Q: Which surface of the target, cytochrome c oxidase assembly factor 6 from Cantharellales, does this minibinder cover?

Target: MSTPVAPSREDRKRCWESRDIYFSCLDAAQVVVPGEEGTKCDAQKKAYGTDCAKSWVDYFNKRRVLAERQKATLKEVERQRLEAEAKGFRR

Starting binder: SDNMSREEFERKLRELELGFENAREAVREEGEDGEEYLRENTGFYKFLLEEVPEKYKPELKRKFRELLRELMEVMSQ

Backbone model:
């Protein structure tokens, strides 16, 4: 019987890999916020929650949401710029 | 807010310490370049810095500087 020990190097890499697999599944489902995918991605979500400590899950989830929302904002700004240019060709 | 107990803060601090320990082991024992570990652990630190109450921030910052110095030393070997 062993005492709980610090996560190994492979445990940390497994966490990051499981994170990427889960987030890729969210991307394919077009879901930004982890947890809003319903029953999609259940296996990936379970592996992610098992392989990563809770504090890291909280960090990665927040990081994803902020990054995805920033991307959406930048796309909207570009769309508005293009629409303004299109209107500039009217008589 | 003062929602975080001392015990809860210590658990988060231990998670930061473990992340840096893992990074040092990877560099020292496996010859990895450490840059991904440095980036991920620094991001986690910044997240914790926003999350913890002001009264714990000096201790968290001090610990991070210590851990960062130790990892960078190993990466420079």
């Amino acid at each position: 019987m062993s005492t709980p020990v610090a996560p190994s190097r492979e445990d940390r890499k497994r966490c990051w890999e499981s994170r990427d697999i889960y987030f890729s599944c969210l991307d394919a489902a077009q879901v930004v916020v982890p947890g809003e995918e319903g029953t999609k991605c259940d296996a990936q979500k379970k592996a992610y929650g098992t392989d990563c400590a809770k504090s890291w899950v909280d960090y990665f989830n927040k990081r994803r949401v902020l990054a995805e929302r920033q991307k959406a904002t930048l796309k909207e700004v570009e769309r508005q710029r293009l629409e303004a240019e299109a209107k500039g060709f009217r008589r | 807010s003062d929602n975080m107990s001392r015990e809860e803060f210590e658990r988060k601090l231990r998670e930061l310490e473990l992340g840096f320990e893992n990074a040092r082991e990877a560099v020292r024992e496996e010859g990895e370049d450490g840059e991904e570990y440095l980036r991920e652990n620094t991001g986690f630190y910044k997240f914790l810095l926003e999350e913890v109450p002001e009264k714990y921030k000096p201790e968290l910052k001090r610990k991070f500087r210590e851990l960062l110095r130790e990892l960078m030393e190993v990466m420079s070997q």

A: Two largely helical stretches, Pro7 to Arg19 and Ser55 to Arg63, which mix positive charges with aromatic rings. All structures and binding changes here are computed, not measured.

Q: Binder Asn22 rests on target Arg12, and Glu36 on target Trp16. Do p.Asn22Ile and p.Glu36Ala hurt binding?

A: No, they are predicted to help, and become the running best. Ile22 spans target Pro7, Ser8, Arg9 and Arg12, while Ala36 keeps Trp16. Broader nonpolar packing may explain it.

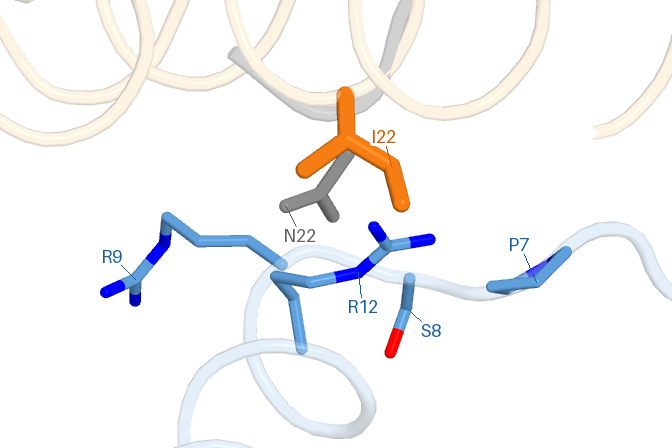
p.Asn22Ile by target Pro7, Ser8, Arg9 and Arg12, with the old side chain gray, the new orange and the target blue. Dashes in these pictures mark polar contacts in a single prediction; some don't hold up in repeat predictions, and the text doesn't count them.

Q: Glu15 touches target Trp56, Glu32 pairs with target Arg9 and Lys13, and Phe47 lies against target Asp58, Tyr59 and Lys62. What affinity change is expected from p.Glu15Asp, p.Glu32Tyr and p.Phe47Trp?

A: A large decrease, with no reliable placement. Lost salt bridges or an oversized ring could be responsible.

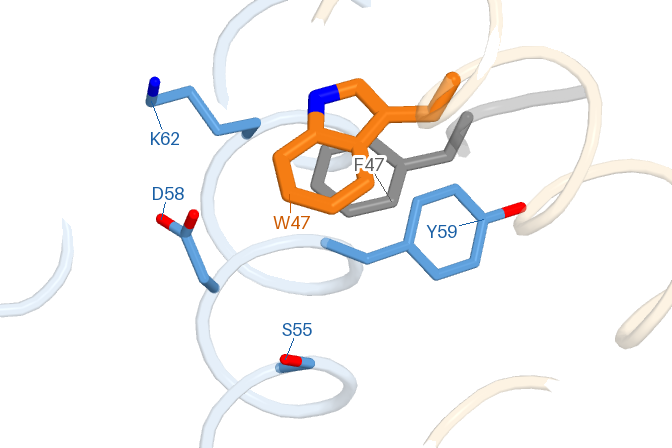
p.Phe47Trp by target Asp58, Tyr59 and Lys62.

Q: Ala26 meets target Arg9, and Gly43 grazes target Tyr59, which Phe47 also contacts. After p.Ala26Gln, p.Gly43Leu and p.Phe47Tyr, does the binder attach better?

A: No, far less well in the prediction, and its position is uncertain. All three add bulk, possibly crowding the interface.

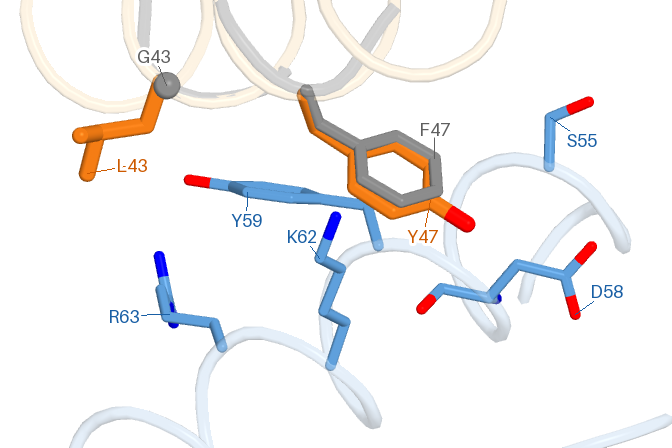
p.Phe47Tyr and p.Gly43Leu, overlaid on the earlier pose, by target Tyr59 and Lys62.

Q: Ile22 covers target Pro7 through Arg9, plus Arg12; Glu40 touches target Trp16 and Trp56 and pairs with Arg19 and Arg63. Where would p.Ile22Phe, p.Glu40Gln and p.Gly43Val move binding?

A: Sharply downward, most likely, with no dependable pose. Glutamine cannot form those salt bridges, though added bulk may also matter.

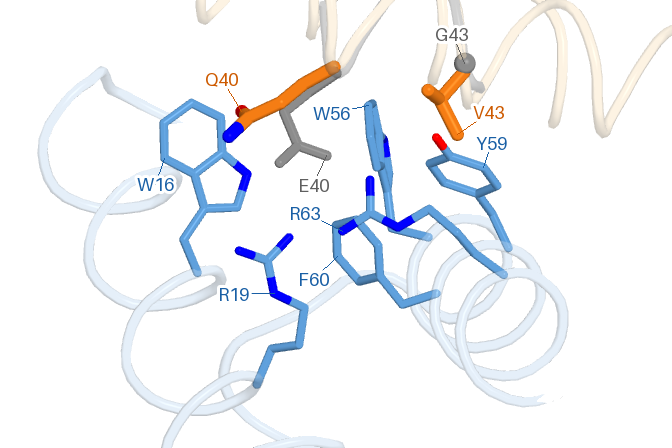
p.Glu40Gln and p.Gly43Val, overlaid on the earlier pose, by target Arg19, Tyr59 and Arg63.

Q: Lys12 hydrogen-bonds to target Ser55. With Glu15 on target Trp56 and Ile22 on target Arg12, do p.Lys12Phe, p.Glu15Phe and p.Ile22Leu make the binder stick better?

A: No, predicted binding is much worse. The binder docks differently: Phe12 meets target Leu66 and Gln70, Phe15 meets Tyr59, Lys62, Arg63 and Leu66, and Leu22 meets Trp56 and Tyr59. The rings may suit the original site poorly.

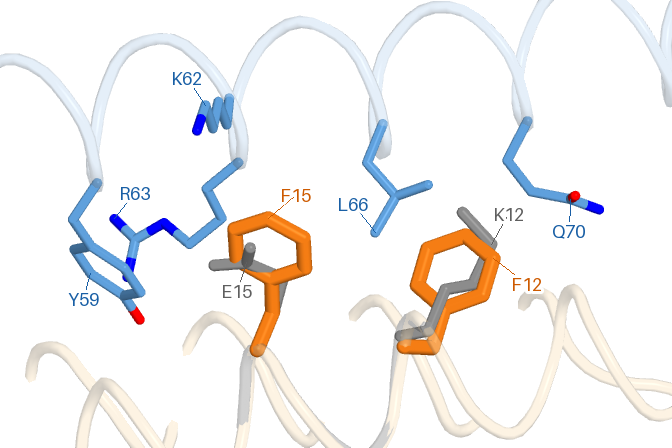
p.Glu15Phe and p.Lys12Phe by target Tyr59, Leu66 and Gln70, with the old binder overlaid on the new pose.

Q: Leu18 touches target Pro7, Phe44 sits against target Ser55, Trp56 and Tyr59, and Met72 has no lasting contact. Are p.Leu18Ser, p.Phe44Leu and p.Met72Lys expected to increase affinity?

A: Yes, and they are carried forward. Ser18 only brushes Pro7, Lys72 stays clear, and Leu44 keeps the same partners. Binder Glu15 gains hydrogen bonds to Ser55 and contact with target Ala53, perhaps because smaller side chains allow closer seating.

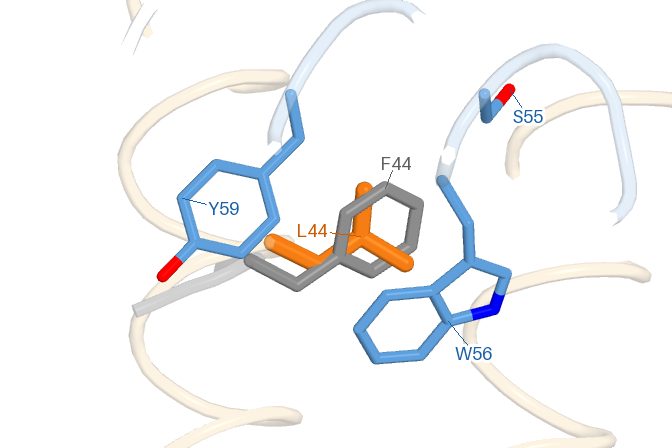
p.Phe44Leu by target Ser55, Trp56 and Tyr59.

Q: Glu51 sits near the like-charged target Asp58; binder Thr42 and Tyr56 lack steady contacts. Do p.Thr42Ile, p.Glu51Lys and p.Tyr56Phe hurt binding?

A: Yes, they are predicted to. Lys51 pairs with Asp58, but binder Gly19 and Asn41 lose hydrogen bonds to target Arg12, and Ala36 leaves target Trp16. The contacts don't reveal which mutation causes this.

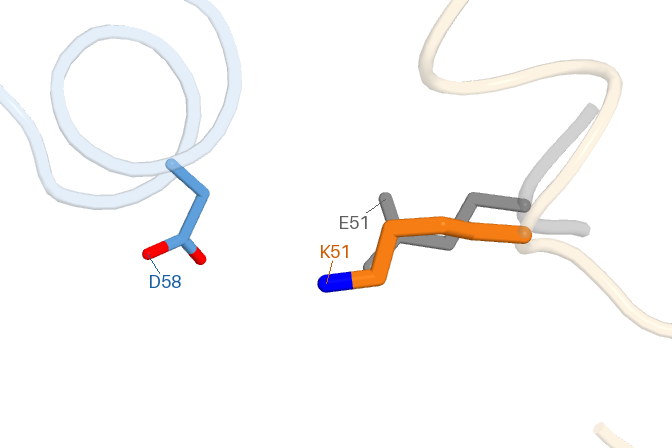
p.Glu51Lys by target Asp58.

Q: Lys12 now skims target Ser55, Ala36 touches target Trp16, and Asn41 hydrogen-bonds to target Arg12. What is expected of p.Lys12His, p.Ala36Glu and p.Asn41Ala?

A: An increase in predicted affinity, giving a new running best. His12 packs against and hydrogen-bonds to Ser55, Glu36 keeps Trp16, and Ala41 grazes target Trp56. Binder Glu15 switches its hydrogen bonding from Ser55 to Trp56, and Ser18 bonds to Arg12. This rearranged network may fit better.

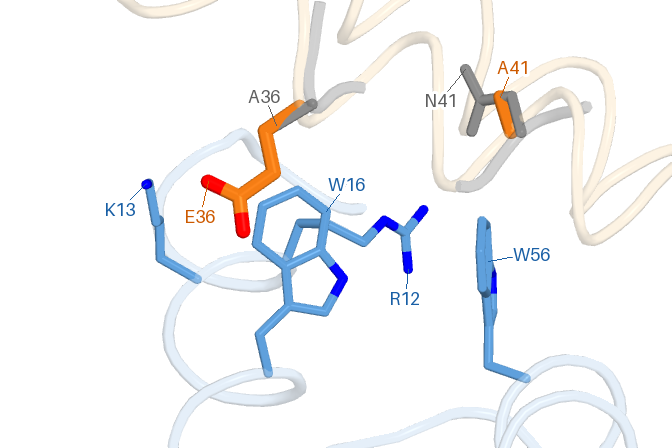
p.Ala36Glu and p.Asn41Ala by target Arg12, Trp16 and Trp56.

Q: Glu25 brushes target Arg9, and Glu36 rests on target Trp16. Does the binder attach better after p.Glu25Gln and p.Glu36Tyr?

A: No, modelled attachment is far weaker. The binder shifts, putting Gln25 near target Gln70 and Tyr36 on target Lys62, while Glu15 loses its packing on target Trp56. Alanine was tolerated at 36, so bulk seems likelier than lost charge there.

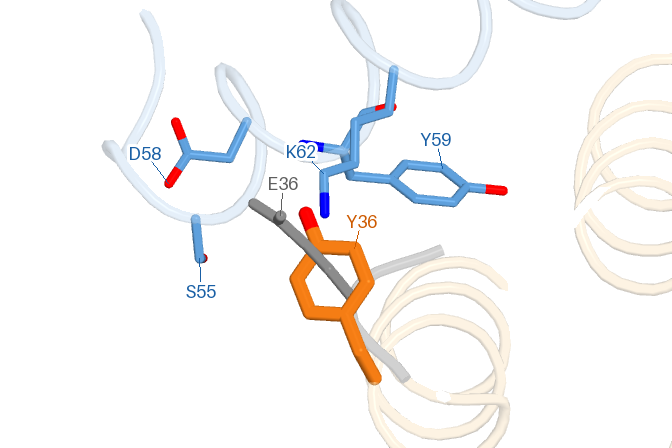
p.Glu36Tyr by target Lys62, with the old binder overlaid on the new pose.

Q: Glu51 now pairs with target Lys62; binder Glu35 and Lys55 have no steady partners. Which way would p.Glu35Tyr, p.Glu51Lys and p.Lys55Arg move binding?

A: Probably nowhere, so the running best stands. Lys51 pairs with target Asp58 instead, apparently an even trade, and binder Glu30 gains a salt bridge to target Arg9.

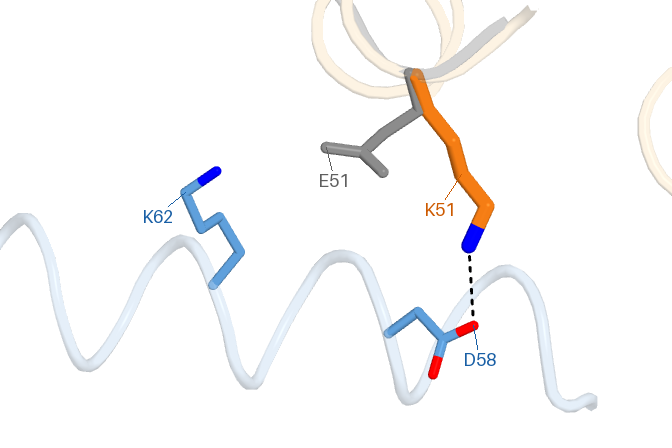
p.Glu51Lys by target Asp58 and Lys62.

Q: Glu15 touches target Ala53 and Ser55 and hydrogen-bonds to Trp56; Gly19 grazes target Arg12 and Trp56. Do p.Glu15Trp and p.Gly19Asp improve binding?

A: No, the prediction is much worse. Trp15 packs on target Ser55, Trp56 and Tyr59, and Asp19 pairs with Arg12, but His12 loses Ser55 and Ile22 loses target Pro7. The larger side chains seem to displace existing contacts.

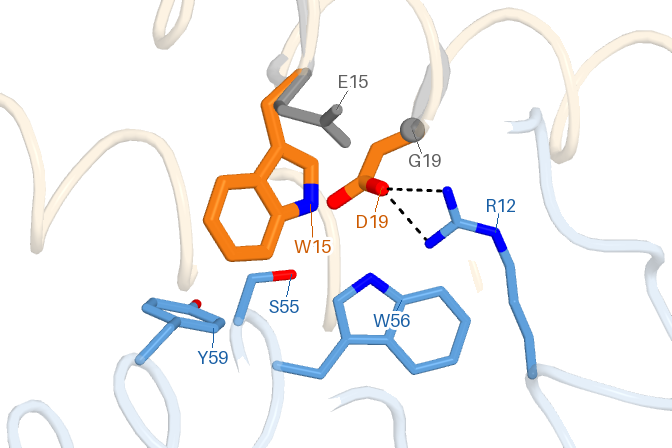
p.Glu15Trp and p.Gly19Asp by target Arg12 and Trp56, with the old binder overlaid on the new pose.

Q: His12 bonds to target Ser55, and Tyr37 lies against target Arg9, Arg12, Lys13 and Trp16. Should p.His12Thr and p.Tyr37Trp increase affinity?

A: No; a large decrease is expected, and no pose is trustworthy. Threonine may fall short, or tryptophan may not fit.

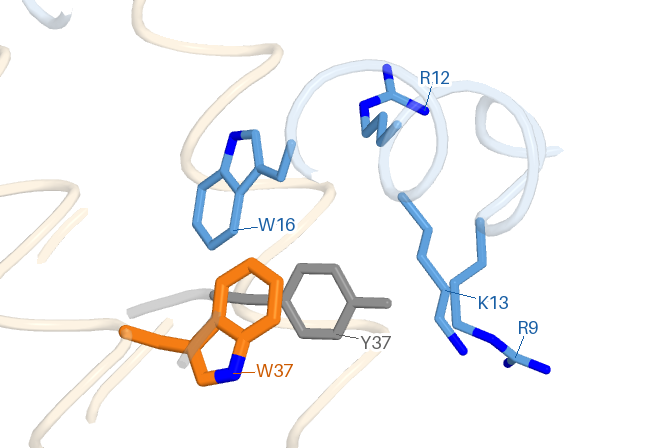
p.Tyr37Trp by target Arg9, Arg12, Lys13 and Trp16.

Q: Besides His12 on target Ser55, take Arg14, which has no steady contact. Do p.His12Lys and p.Arg14Gln hurt binding?

A: Yes, severely in the model. Lys12 hardly reaches Ser55, binder Glu15 swings from target Trp56 back to Ser55, and Ser18 loses target Arg12. Histidine may support that network, although Gln14 could act indirectly.

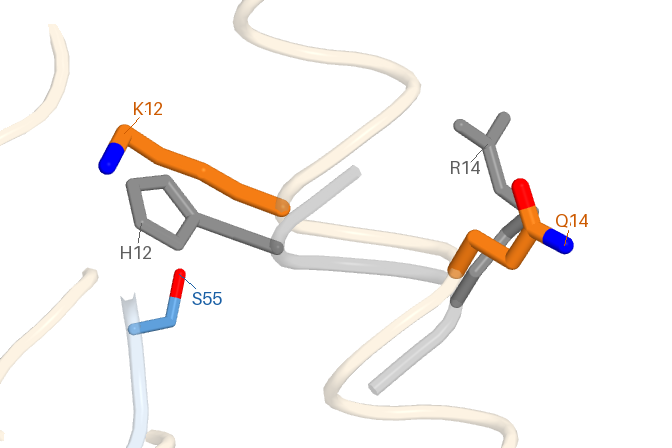
p.His12Lys and p.Arg14Gln, with target Ser55.

Q: Glu15 and Leu44 both touch target Ser55 and Trp56, while Arg39 has no regular partner. What change is expected from p.Glu15Thr, p.Arg39Lys and p.Leu44Phe?

A: A steep decrease, without a credible pose. Phe44 docked in earlier designs, so suspicion leans toward losing the acid at 15.

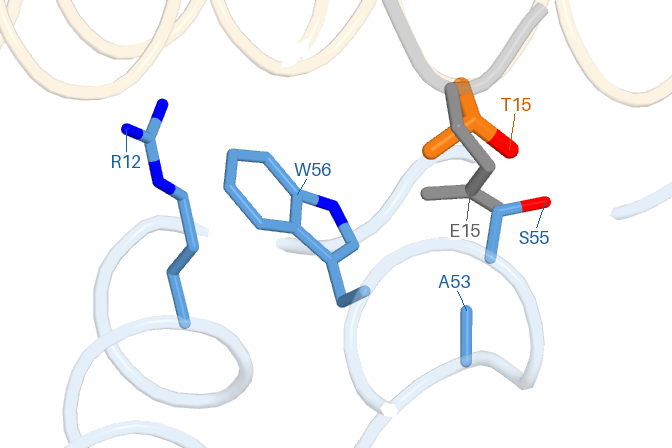
p.Glu15Thr by target Ala53, Ser55 and Trp56.

Q: With Glu35 free of the target and Glu51 on target Lys62, does the binder attach better after only p.Glu35Tyr and p.Glu51Lys?

A: No, about as before in the prediction. Tyr35 finds no partner and Lys51 again takes target Asp58, suggesting either charge works.

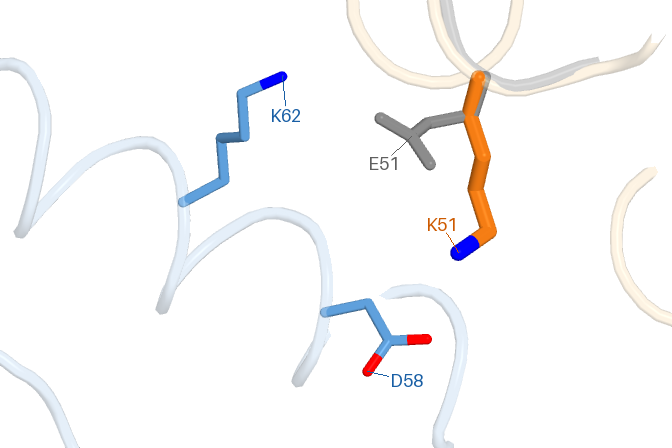
p.Glu51Lys by target Asp58 and Lys62.

Q: Glu15 bonds to target Trp56, and Thr42 has no steady contact. Where would p.Glu15Asp and p.Thr42Ile move binding?

A: It most likely stays flat. Asp15 packs against and hydrogen-bonds to target Ser55, and Ile42 stays clear. A shorter acid seems sufficient, so the earlier loss involving Asp15 may have come from its companion mutations.

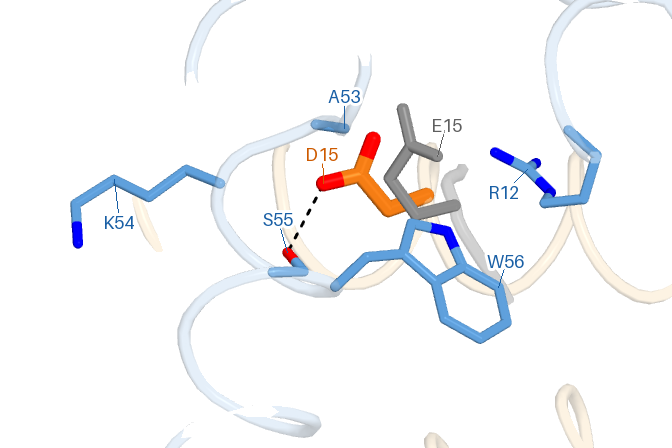
p.Glu15Asp by target Ser55 and Trp56.

Q: Binder Arg62 and Ser76 make no lasting target contact. Do p.Arg62Glu and p.Ser76Ala make it stick better?

A: No, predicted binding stays roughly level, plausibly because both remain outside the interface.

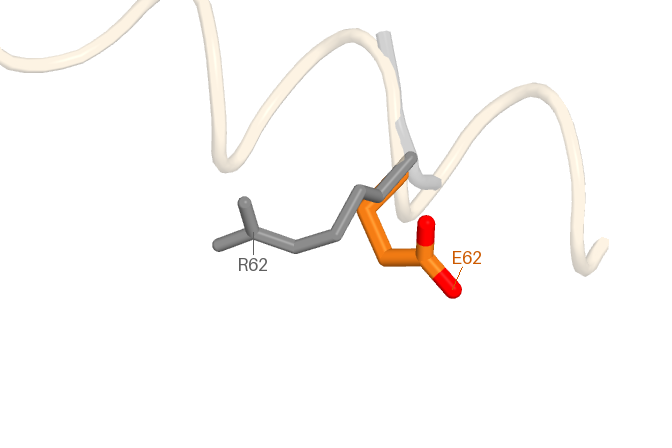
p.Arg62Glu, with no target residue close enough to draw.

Q: Which design comes out best overall?

A: The one carrying p.Lys12His, p.Leu18Ser, p.Asn22Ile, p.Asn41Ala, p.Phe44Leu and p.Met72Lys. It is predicted to bind far better than the start, with a confidently modelled interface.

Final binder: SDNMSREEFERHLRELESGFEIAREAVREEGEDGEEYLREATGLYKFLLEEVPEKYKPELKRKFRELLRELKEVMSQ

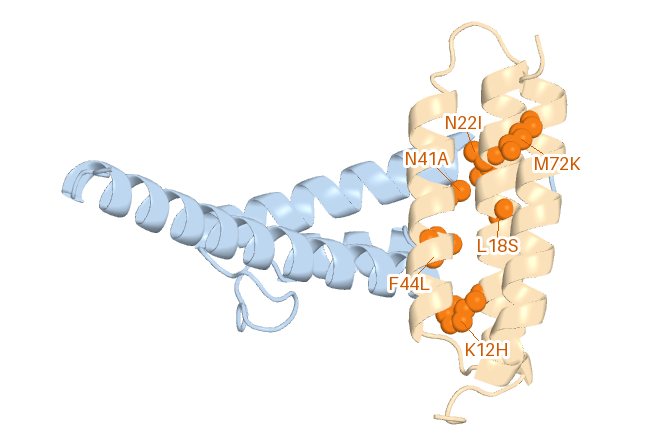
The final complex, target pale blue and binder pale orange, with changed side chains as orange spheres.

Q: What does this target want from a binder?

A: The predictions favor hydrogen bonders: His12 for target Ser55, an acid at 15 for Ser55 or Trp56, and Ser18 for Arg12. For packing, they favor Ile22 and Tyr37 around target Arg9 and Arg12, with Leu44 and Phe47 on target Tyr59. Acids complement the target's positive charges: Glu29 for Arg9, Glu40 for Arg19 and Arg63, and Glu50 for Lys62. Binder position 51 takes either charge.

They disfavor new aromatic rings at binder positions 12, 15, 22 and 36, larger ones at 37 and 47, and replacing Gly19 or Gly43. Mutations always came in groups, so each individual preference is an inference.